# A nanobody against a Bacteroidota thioredoxin

The surface covered by this nanobody combined exposed aromatic side chains, a pair of closely spaced cysteines and loops with backbone open to hydrogen bonding. It belonged to a thiol-disulfide isomerase/thioredoxin from Bacteroidota, possibly one domain of a larger protein. Every structure and every effect on binding described here was computed, not measured.

Target sequence: MKKLILITFLLASILTNAQSSNDDYAKSSVLKIGDSFPIFNYLDKDGKSHESSEFKGKVILINFFATWCGPCMIEMPLLEKEIWEPYKSNNNFKLISFGRDHSLNEINNFIKLKNFNFEICPDKGKLIYNQFATQYIPRNYLVDKNGKIIYISVGYSDEDFKILKGKIKSLL

Starting nanobody: QVQLQESGGGLVQPGGSLRLSCAASGSSSIIYFMGWYRQPPGKQREWVATIYRPGRKYYADSVKGRFAISRDNAKNTVYLQMNDLKPEDTAVYYCNADYTDGHSWGQGTQVTVSS

Backbone model:
Amino acid sequence: MKKLILITFLLASILTNAQSSNDDYAKSSVLKIGDSFPIFNYLDKDGKSHESSEFKGKVILINFFATWCGPCMIEMPLLEKEIWEPYKSNNNFKLISFGRDHSLNEINNFIKLKNFNFEICPDKGKLIYNQFATQYIPRNYLVDKNGKIIYISVGYSDEDFKILKGKIKSLL
Amino acid sequence: QVQLQESGGGLVQPGGSLRLSCAASGSSSIIYFMGWYRQPPGKQREWVATIYRPGRKYYADSVKGRFAISRDNAKNTVYLQMNDLKPEDTAVYYCNADYTDGHSWGQGTQVTVSS
């Protein structure tokens, strides 16, 4: 390890908890606030192919998770109760979750186990995730009706979730 | 691939304490978070606690205030300090890690809380 890295590690043990969180999360985001929502293909839970252009003109919430991700397991029941349930009949809103590097079969087993009712899809090989980010879950990307990313969260916190809910409400 | 080894399990009376350790080895991959799950007898594996590389910590409601997750980055080791243990904390405790090339589970360590 270079001497500079070693010195940064010692100083960063105090600063890294605050500064490394910001830098590490920001550097791990491929798409940023202000960027256009990408066009991609995805499979639904039944293995049917779709294109993200189907969501054009809607407020879109894209969520990334994994089944071994503890904070994701705090967030997903709240996504269902506090976002999907209130907005599930609103034609101007789309919620979809992608299981980072999960196969179709793993996603279907997870849906059966947890009994979630919002849309949860595979992302084997991280083909979708890698267009948005390089590391960390859970992640949320909120897209306005003009197709622009207006909010990004990394990890779970009550404060970030309250902000997310407020932004969705204001856009609908 | 990252290999995970748990230790520190055992038999303890209600109200007692244990400290679990999970050492990561076998790869130069960056580990982005590590955590603890547990599987009580006859039940599904359930999440306990997670620590992210920048230091952010998360806990299941059932263990908040009693358990504390921490790590030693120099040793690639995560700890779970378990205080005020209850019979319902009896389980096999598994460590997991998310890293550059995938994720791993440890083999588990038994914690038994009994009079």

Residues are numbered sequentially along each chain, not by an antibody scheme. The target's site ran from Trp68, Cys69, Gly70 and Pro71, past the loop holding Gln135, Tyr136 and Ile137, to Tyr156, with Tyr25 and Arg100 at its margins. The nanobody met it with framework residues and all three binding loops, CDR1 to CDR3.

Each step made one mutation in the reference, meaning the best design so far, and was compared with it.

## Step 1: tyrosine 52 to phenylalanine

Changing tyrosine 52 to phenylalanine in CDR2 left computed binding about level. The tyrosine had rested against the target's Pro71 and Tyr136 and formed a hydrogen bond to the backbone of Ile137. Phenylalanine, lacking the hydroxyl, gave up that bond but kept the packing and added the target's Gly155. The ring seemed to matter more than the hydroxyl. With no clear gain, the reference kept tyrosine.

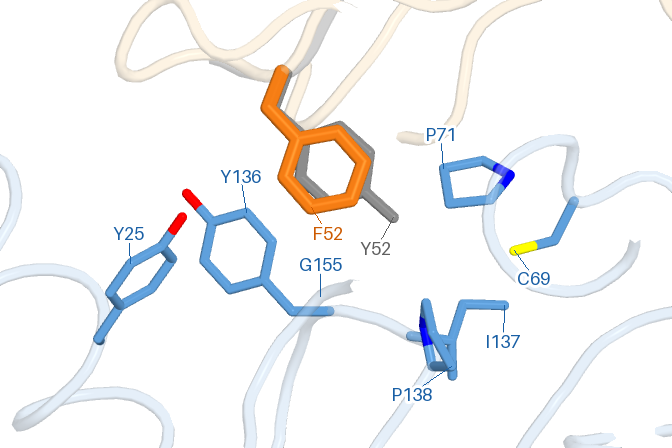
Tyrosine 52 (old, gray) to phenylalanine (new, orange), with target residues in blue, including Pro71, Tyr136, Ile137 and Gly155. Here and below, any dashes link polar atoms that lie close in one sampled model; a bond that most other predictions lack is treated as absent in the text.

## Step 2: tyrosine 58 to alanine

Mutating tyrosine 58 to alanine, also in CDR2, was predicted to destabilize the complex. The tyrosine had lain against the target's Pro71 and Tyr156 and hydrogen-bonded to the Tyr156 backbone. Alanine's methyl group only grazed Tyr156, so the loss of both packing and a polar contact was the likely cost.

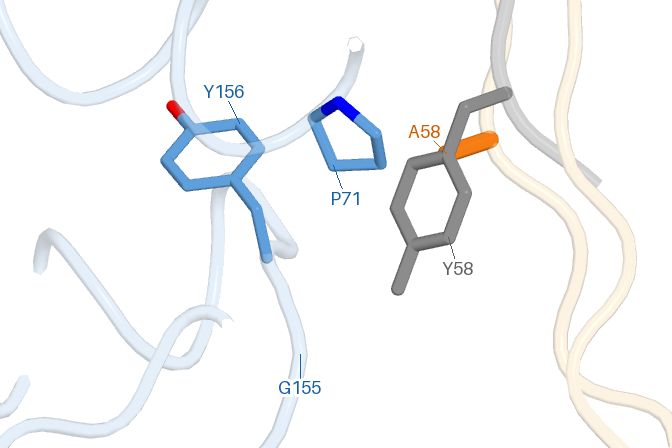
Tyrosine 58 to alanine, with the target's Pro71, Gly155 and Tyr156.

## Step 3: tyrosine 52 to tryptophan

With tyrosine 52 changed to tryptophan, computed binding went down sharply. The larger ring touched the target's Tyr25, Tyr136, Ile137, Val154 and Gly155, but lost Pro71 and the hydrogen bond to Ile137. The nanobody's Phe33 also came away from Ile137. Since phenylalanine had been tolerated without that bond, bulk was the more probable problem. Touching more residues did not mean fitting better.

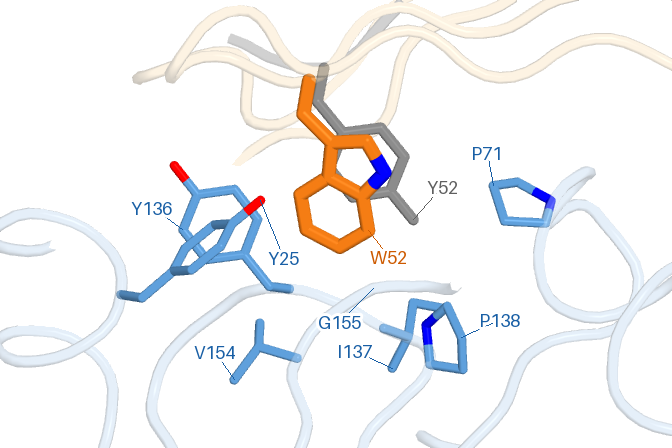
Tyrosine 52 to tryptophan, with the target's Tyr25, Pro71, Tyr136, Ile137, Val154 and Gly155.

## Step 4: tyrosine 32 to histidine

In CDR1, tyrosine 32 to histidine lowered computed binding. Tyrosine had covered the target's Gln135 and Tyr136, whereas histidine reached only Tyr136. The nanobody's Phe33, Tyr52 and Pro54 also lost their packing against Ile137, Tyr136 and Tyr25, respectively. The more polar ring appeared to seat this part of the interface less well.

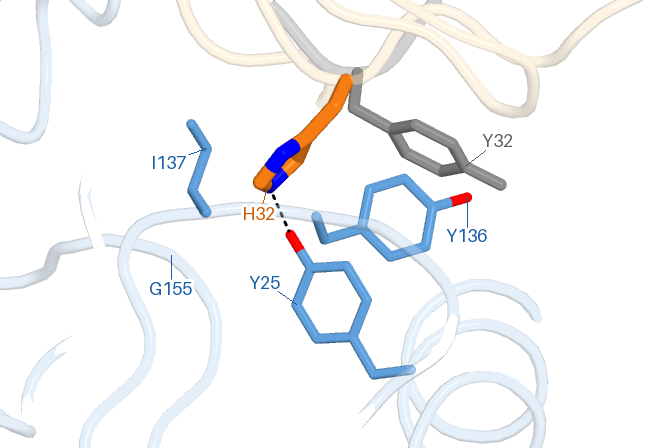
Tyrosine 32 to histidine, with the old binder overlaid on the new pose, near the target's Tyr136 and Ile137.

## Step 5: tyrosine 58 to phenylalanine

Replacing tyrosine 58 with phenylalanine was predicted to destabilize the complex. The ring still met the target's Pro71 and Tyr156, and now Gly155, but could not hydrogen-bond to the Tyr156 backbone. New packing of the nanobody's Trp47 on Pro71 and Pro54 on Asp24 did not compensate. Here, unlike at position 52, the hydroxyl seemed to contribute.

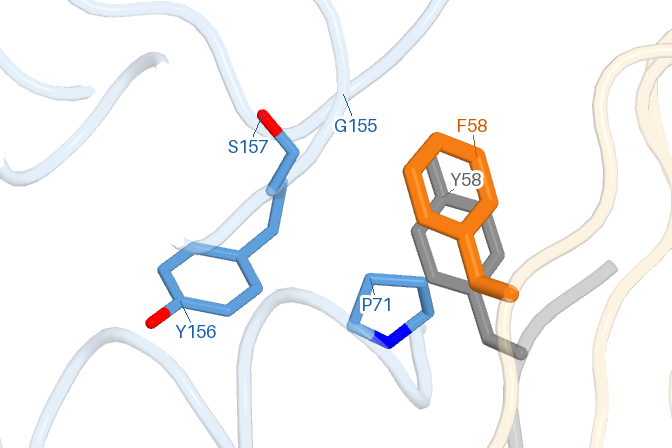
Tyrosine 58 to phenylalanine, with the target's Pro71, Gly155, Tyr156 and Ser157.

## Step 6: arginine 53 to histidine

Computed binding went down when arginine 53 in CDR2 became histidine. Arginine had only brushed the target's Asp24 and Tyr136. Histidine brushed Asp24 alone, and the nanobody's Tyr52 lost its packing on Tyr136. A positive charge near the acidic Asp24 may have been useful even without close contact.

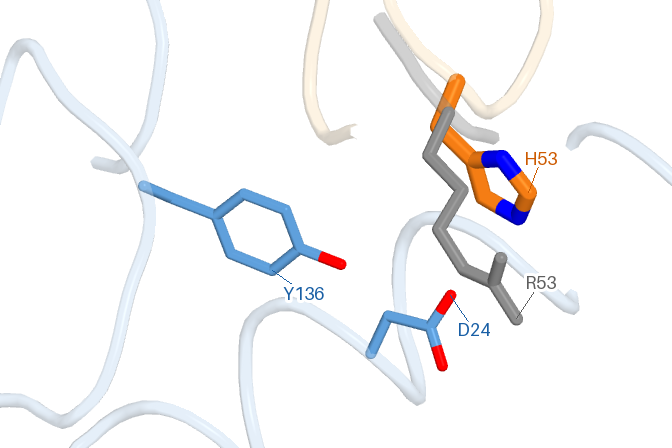
Arginine 53 to histidine, with the target's Asp24 and Tyr136.

## Step 7: aspartate 98 to valine

Aspartate 98 to valine, in CDR3, was predicted to destabilize the complex severely. The aspartate had formed a hydrogen bond with the target's Trp68 and a salt bridge with its Arg100. Valine could supply neither, and the mutant could not be placed reliably on the target. Its contacts were therefore unknown, but the result suggested that the carboxylate helped anchor the nanobody.

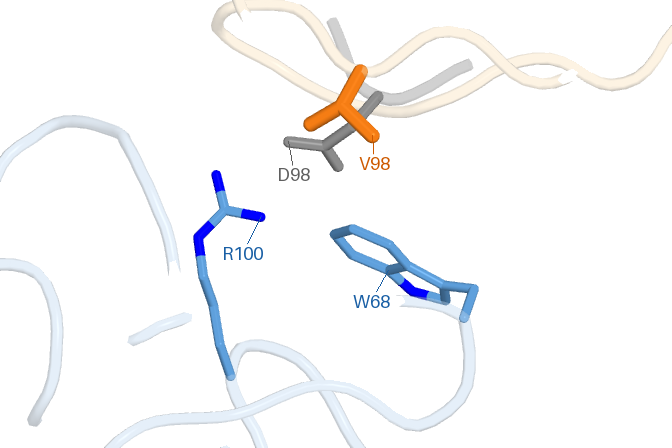
Aspartate 98 to valine, with the target's Trp68 and Arg100.

## Step 8: tyrosine 58 to serine

Turning tyrosine 58 into serine sent computed binding far down. Serine's hydroxyl sat on too short a side chain to replace tyrosine's, and the residue lost the target's Pro71 and scarcely reached Tyr156. Elsewhere, the nanobody's Trp47 gained packing on Pro71, its Arg53 on Tyr136, and its Arg56 formed a salt bridge with Asp160. The contacts did not explain why serine fared worse than alanine.

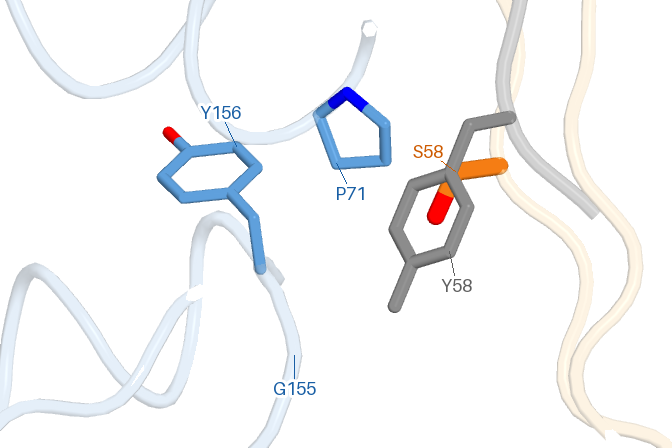
Tyrosine 58 to serine, with the target's Pro71, Gly155 and Tyr156.

## Step 9: tyrosine 58 to glutamine

The mutation of tyrosine 58 to glutamine was predicted to destabilize the complex. Yet glutamine retained the packing on the target's Pro71 and Tyr156 and the backbone hydrogen bond, while the nanobody's Trp47 and Arg53 gained contact with Pro71 and Tyr136, respectively. The contacts alone could not account for the decline. A flexible chain may simply have held them less well than a rigid, flat ring.

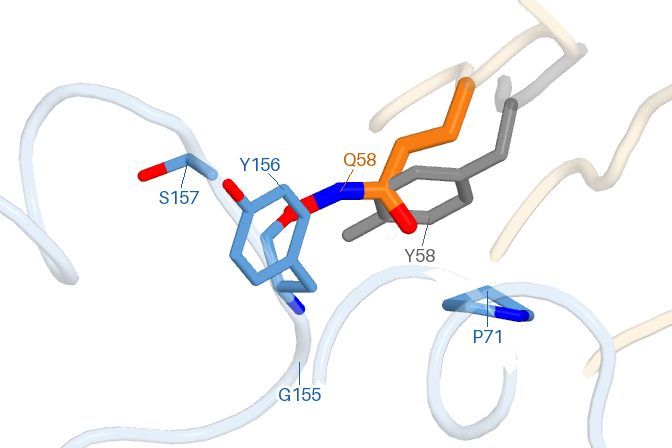
Tyrosine 58 to glutamine, with the target's Pro71, Gly155, Tyr156 and Ser157.

## Step 10: arginine 53 to tyrosine

With arginine 53 mutated to tyrosine, computed binding fell. Like arginine, the ring only skimmed the target's Asp24 and Tyr136, and it added a glancing contact with Tyr25. Such faint contacts explained little, though histidine and tyrosine both gave up the full positive charge near Asp24.

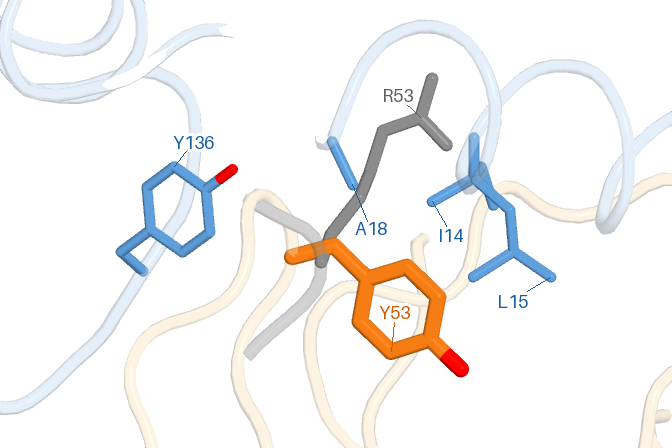
Arginine 53 to tyrosine, with the old binder overlaid on the new pose, and the target's Ile14, Leu15, Ala18 and Tyr136.

## Step 11: tyrosine 58 to arginine

Tyrosine 58 to arginine was predicted to destabilize the complex strongly. Arginine kept the hydrogen bond to the target's Tyr156 backbone and lay against Tyr156 and Ser157, but left Pro71. Added packing by the nanobody's Trp47, Arg53 and Pro54 did not rescue it. A charged, flexible side chain was probably a poor match for a spot lined by proline and tyrosine rings.

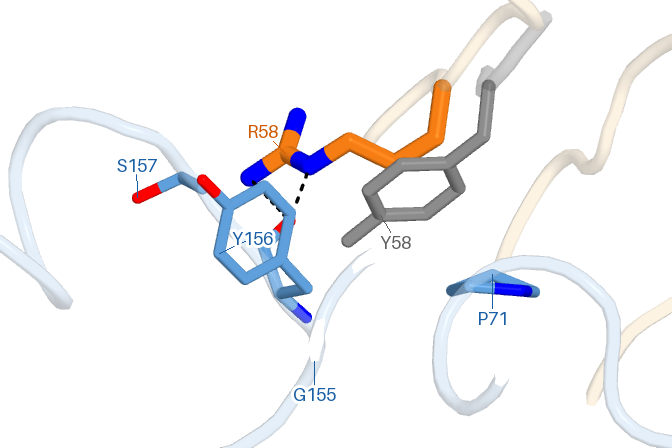
Tyrosine 58 to arginine, with the target's Pro71, Gly155, Tyr156 and Ser157.

## Step 12: arginine 56 to tyrosine

Changing arginine 56 to tyrosine in CDR2 brought computed binding down. Arginine had lain along the target's Tyr25 and hydrogen-bonded to the Val154 backbone, whereas tyrosine found no lasting contact.

The pose also shifted. The nanobody's Phe33 moved from Ile137 to Pro71, its Tyr37 traded a hydrogen bond to the Gly70 backbone for one to Thr67, its Gln44 met Leu113, and its Tyr52 left Tyr136. Arginine's reach may have helped set the original orientation.

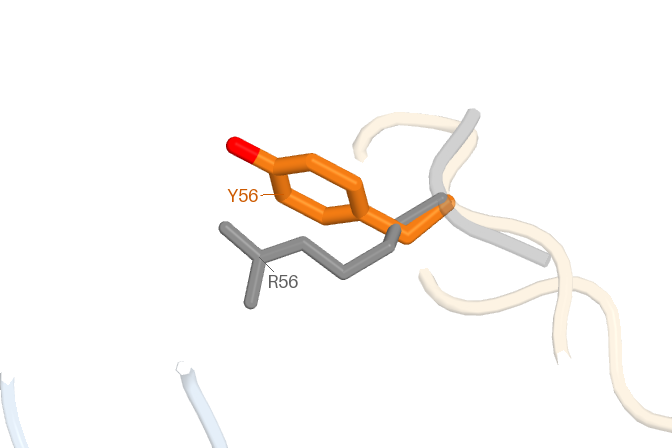
Arginine 56 to tyrosine, with the old binder overlaid on the new pose and no target residue near enough to draw.

## Step 13: arginine 56 to valine

Computed binding dropped steeply when arginine 56 became valine. The short, branched side chain made no persistent contact in place of those with the target's Tyr25 and Val154, and the nanobody's Pro54 lost Tyr25 as well. Both replacements pointed to a need for a long hydrogen-bond donor here. The reference was still the starting design.

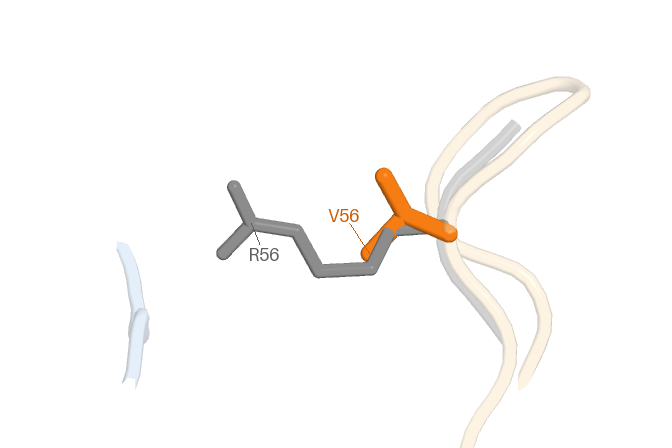
Arginine 56 to valine, with the old binder overlaid on the new pose and no target residue within drawing range.

## Step 14: serine 28 to glycine

Serine 28 to glycine, in CDR1, was predicted to stabilize the complex. Neither residue touched the target consistently, so contacts offered no explanation. Glycine permits backbone angles that other residues disfavor and may have let the loop settle more comfortably. This design became the reference.

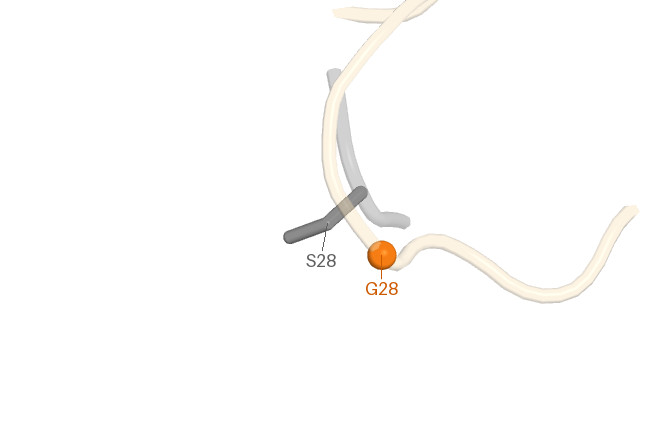
Serine 28 to glycine, with no target residue close enough to show.

## Step 15: phenylalanine 33 to valine

When phenylalanine 33 in CDR1 was changed to valine, computed binding went up greatly. Phenylalanine had pressed against the target's Trp68, Cys69 and Ile137, while valine touched only Tyr136. The nanobody also lost hydrogen bonds from Tyr37 to the Gly70 backbone and from Asn96 to the Trp68 backbone, along with the packing of Tyr52 on Pro71.

These losses did not explain the gain. One possibility was that the ring had crowded the surface and the smaller hydrophobic side chain relieved strain. Val33 joined Gly28 in the reference.

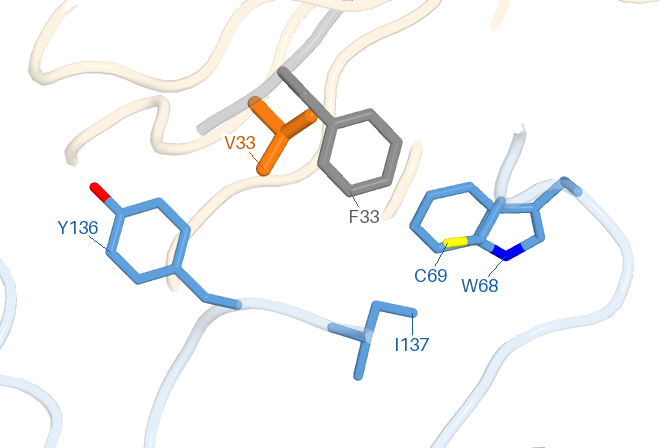
Phenylalanine 33 to valine, with the target's Trp68, Cys69, Tyr136 and Ile137.

## Step 16: tyrosine 58 to isoleucine

Substituting tyrosine 58 with isoleucine was predicted to destabilize the complex. Isoleucine preserved the packing on the target's Pro71 and Tyr156 but had no polar group for the Tyr156 backbone. The nanobody's Tyr37 regained its hydrogen bond to Gly70, which was not enough. As with phenylalanine, hydrophobic contact alone seemed insufficient, and tyrosine stayed.

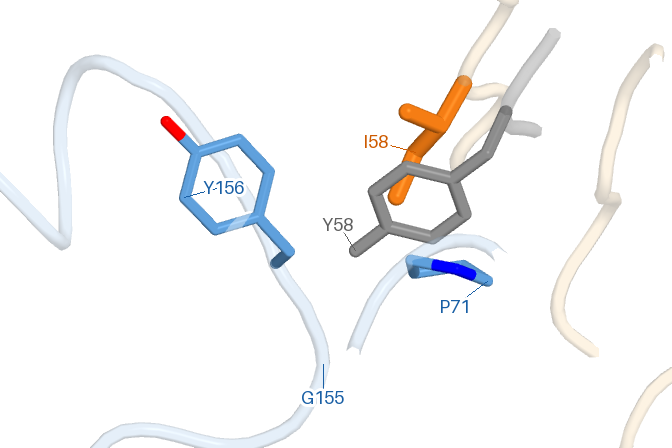
Tyrosine 58 to isoleucine, with the target's Pro71, Gly155 and Tyr156.

## Step 17: tyrosine 32 to proline

Tyrosine 32 to proline raised computed binding. Proline maintained contact with both Gln135 and Tyr136 of the target, which histidine had not managed in the earlier reference. New hydrogen bonds appeared from the nanobody's Arg53 and Thr100 to Gln135, and from the Thr100 backbone to the target's Lys126. The compact ring may have stiffened CDR1 and let neighboring loops approach. The mutation was carried forward.

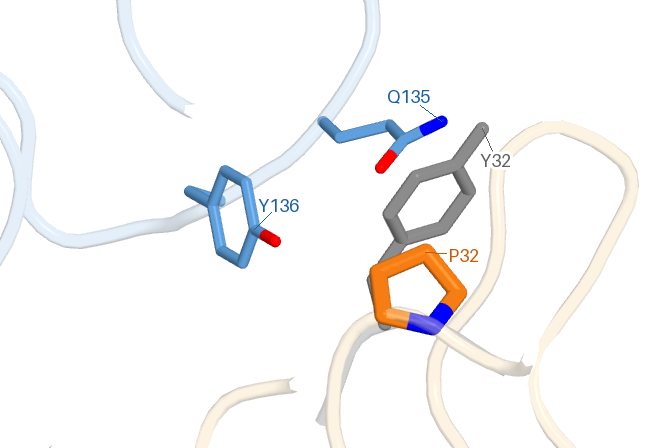
Tyrosine 32 to proline, with the target's Gln135 and Tyr136.

## The final design

The best design overall combined serine 28 to glycine, tyrosine 32 to proline and phenylalanine 33 to valine, all in CDR1. Its computed binding was far above that of the start, and its interface was predicted with confidence.

Final nanobody: QVQLQESGGGLVQPGGSLRLSCAASGSGSIIPVMGWYRQPPGKQREWVATIYRPGRKYYADSVKGRFAISRDNAKNTVYLQMNDLKPEDTAVYYCNADYTDGHSWGQGTQVTVSS

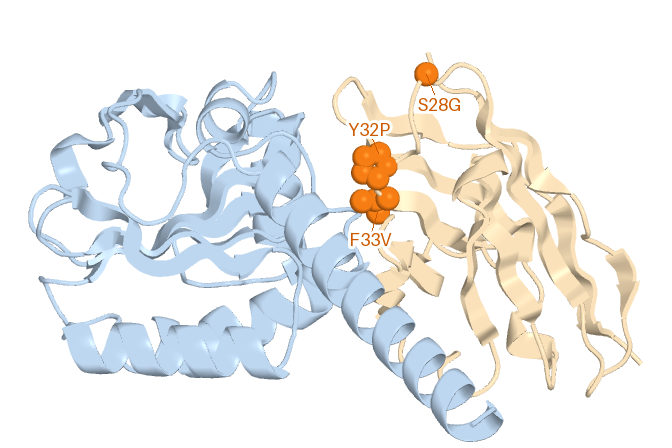
The whole final complex, with the target in pale blue, the binder in pale orange and side chains that differ from the start as orange spheres.

## What this target wanted from a binder

The predictions favored tyrosine at nanobody position 58, which offered both a flat ring for the target's Pro71 and Tyr156 and a hydroxyl for the Tyr156 backbone. They favored aspartate at 98, beside the target's Trp68 and Arg100, and a single aromatic ring at 52, against Tyr136.

Arginine was preferred at nanobody positions 53 and 56. Arg53 ended in a salt bridge with the target's Asp24, whereas Arg56 was not among the final contacts, leaving its role there uncertain. The nanobody's Tyr37, Trp47, Thr50 and His103 covered the target's stretch from Trp68 to Ile74, and its Pro54 met Ser21, Asp24 and Tyr25, but none of these was mutated.

In CDR1, the predictions favored compact residues: proline at 32 and valine at 33 against the target's Gln135 and Tyr136 loop, and glycine at 28 away from the interface. They argued against tryptophan at 52, histidine at 32, every tested replacement at 53, 56 and 58, and exchanging the negative charge at 98 for a hydrophobic side chain.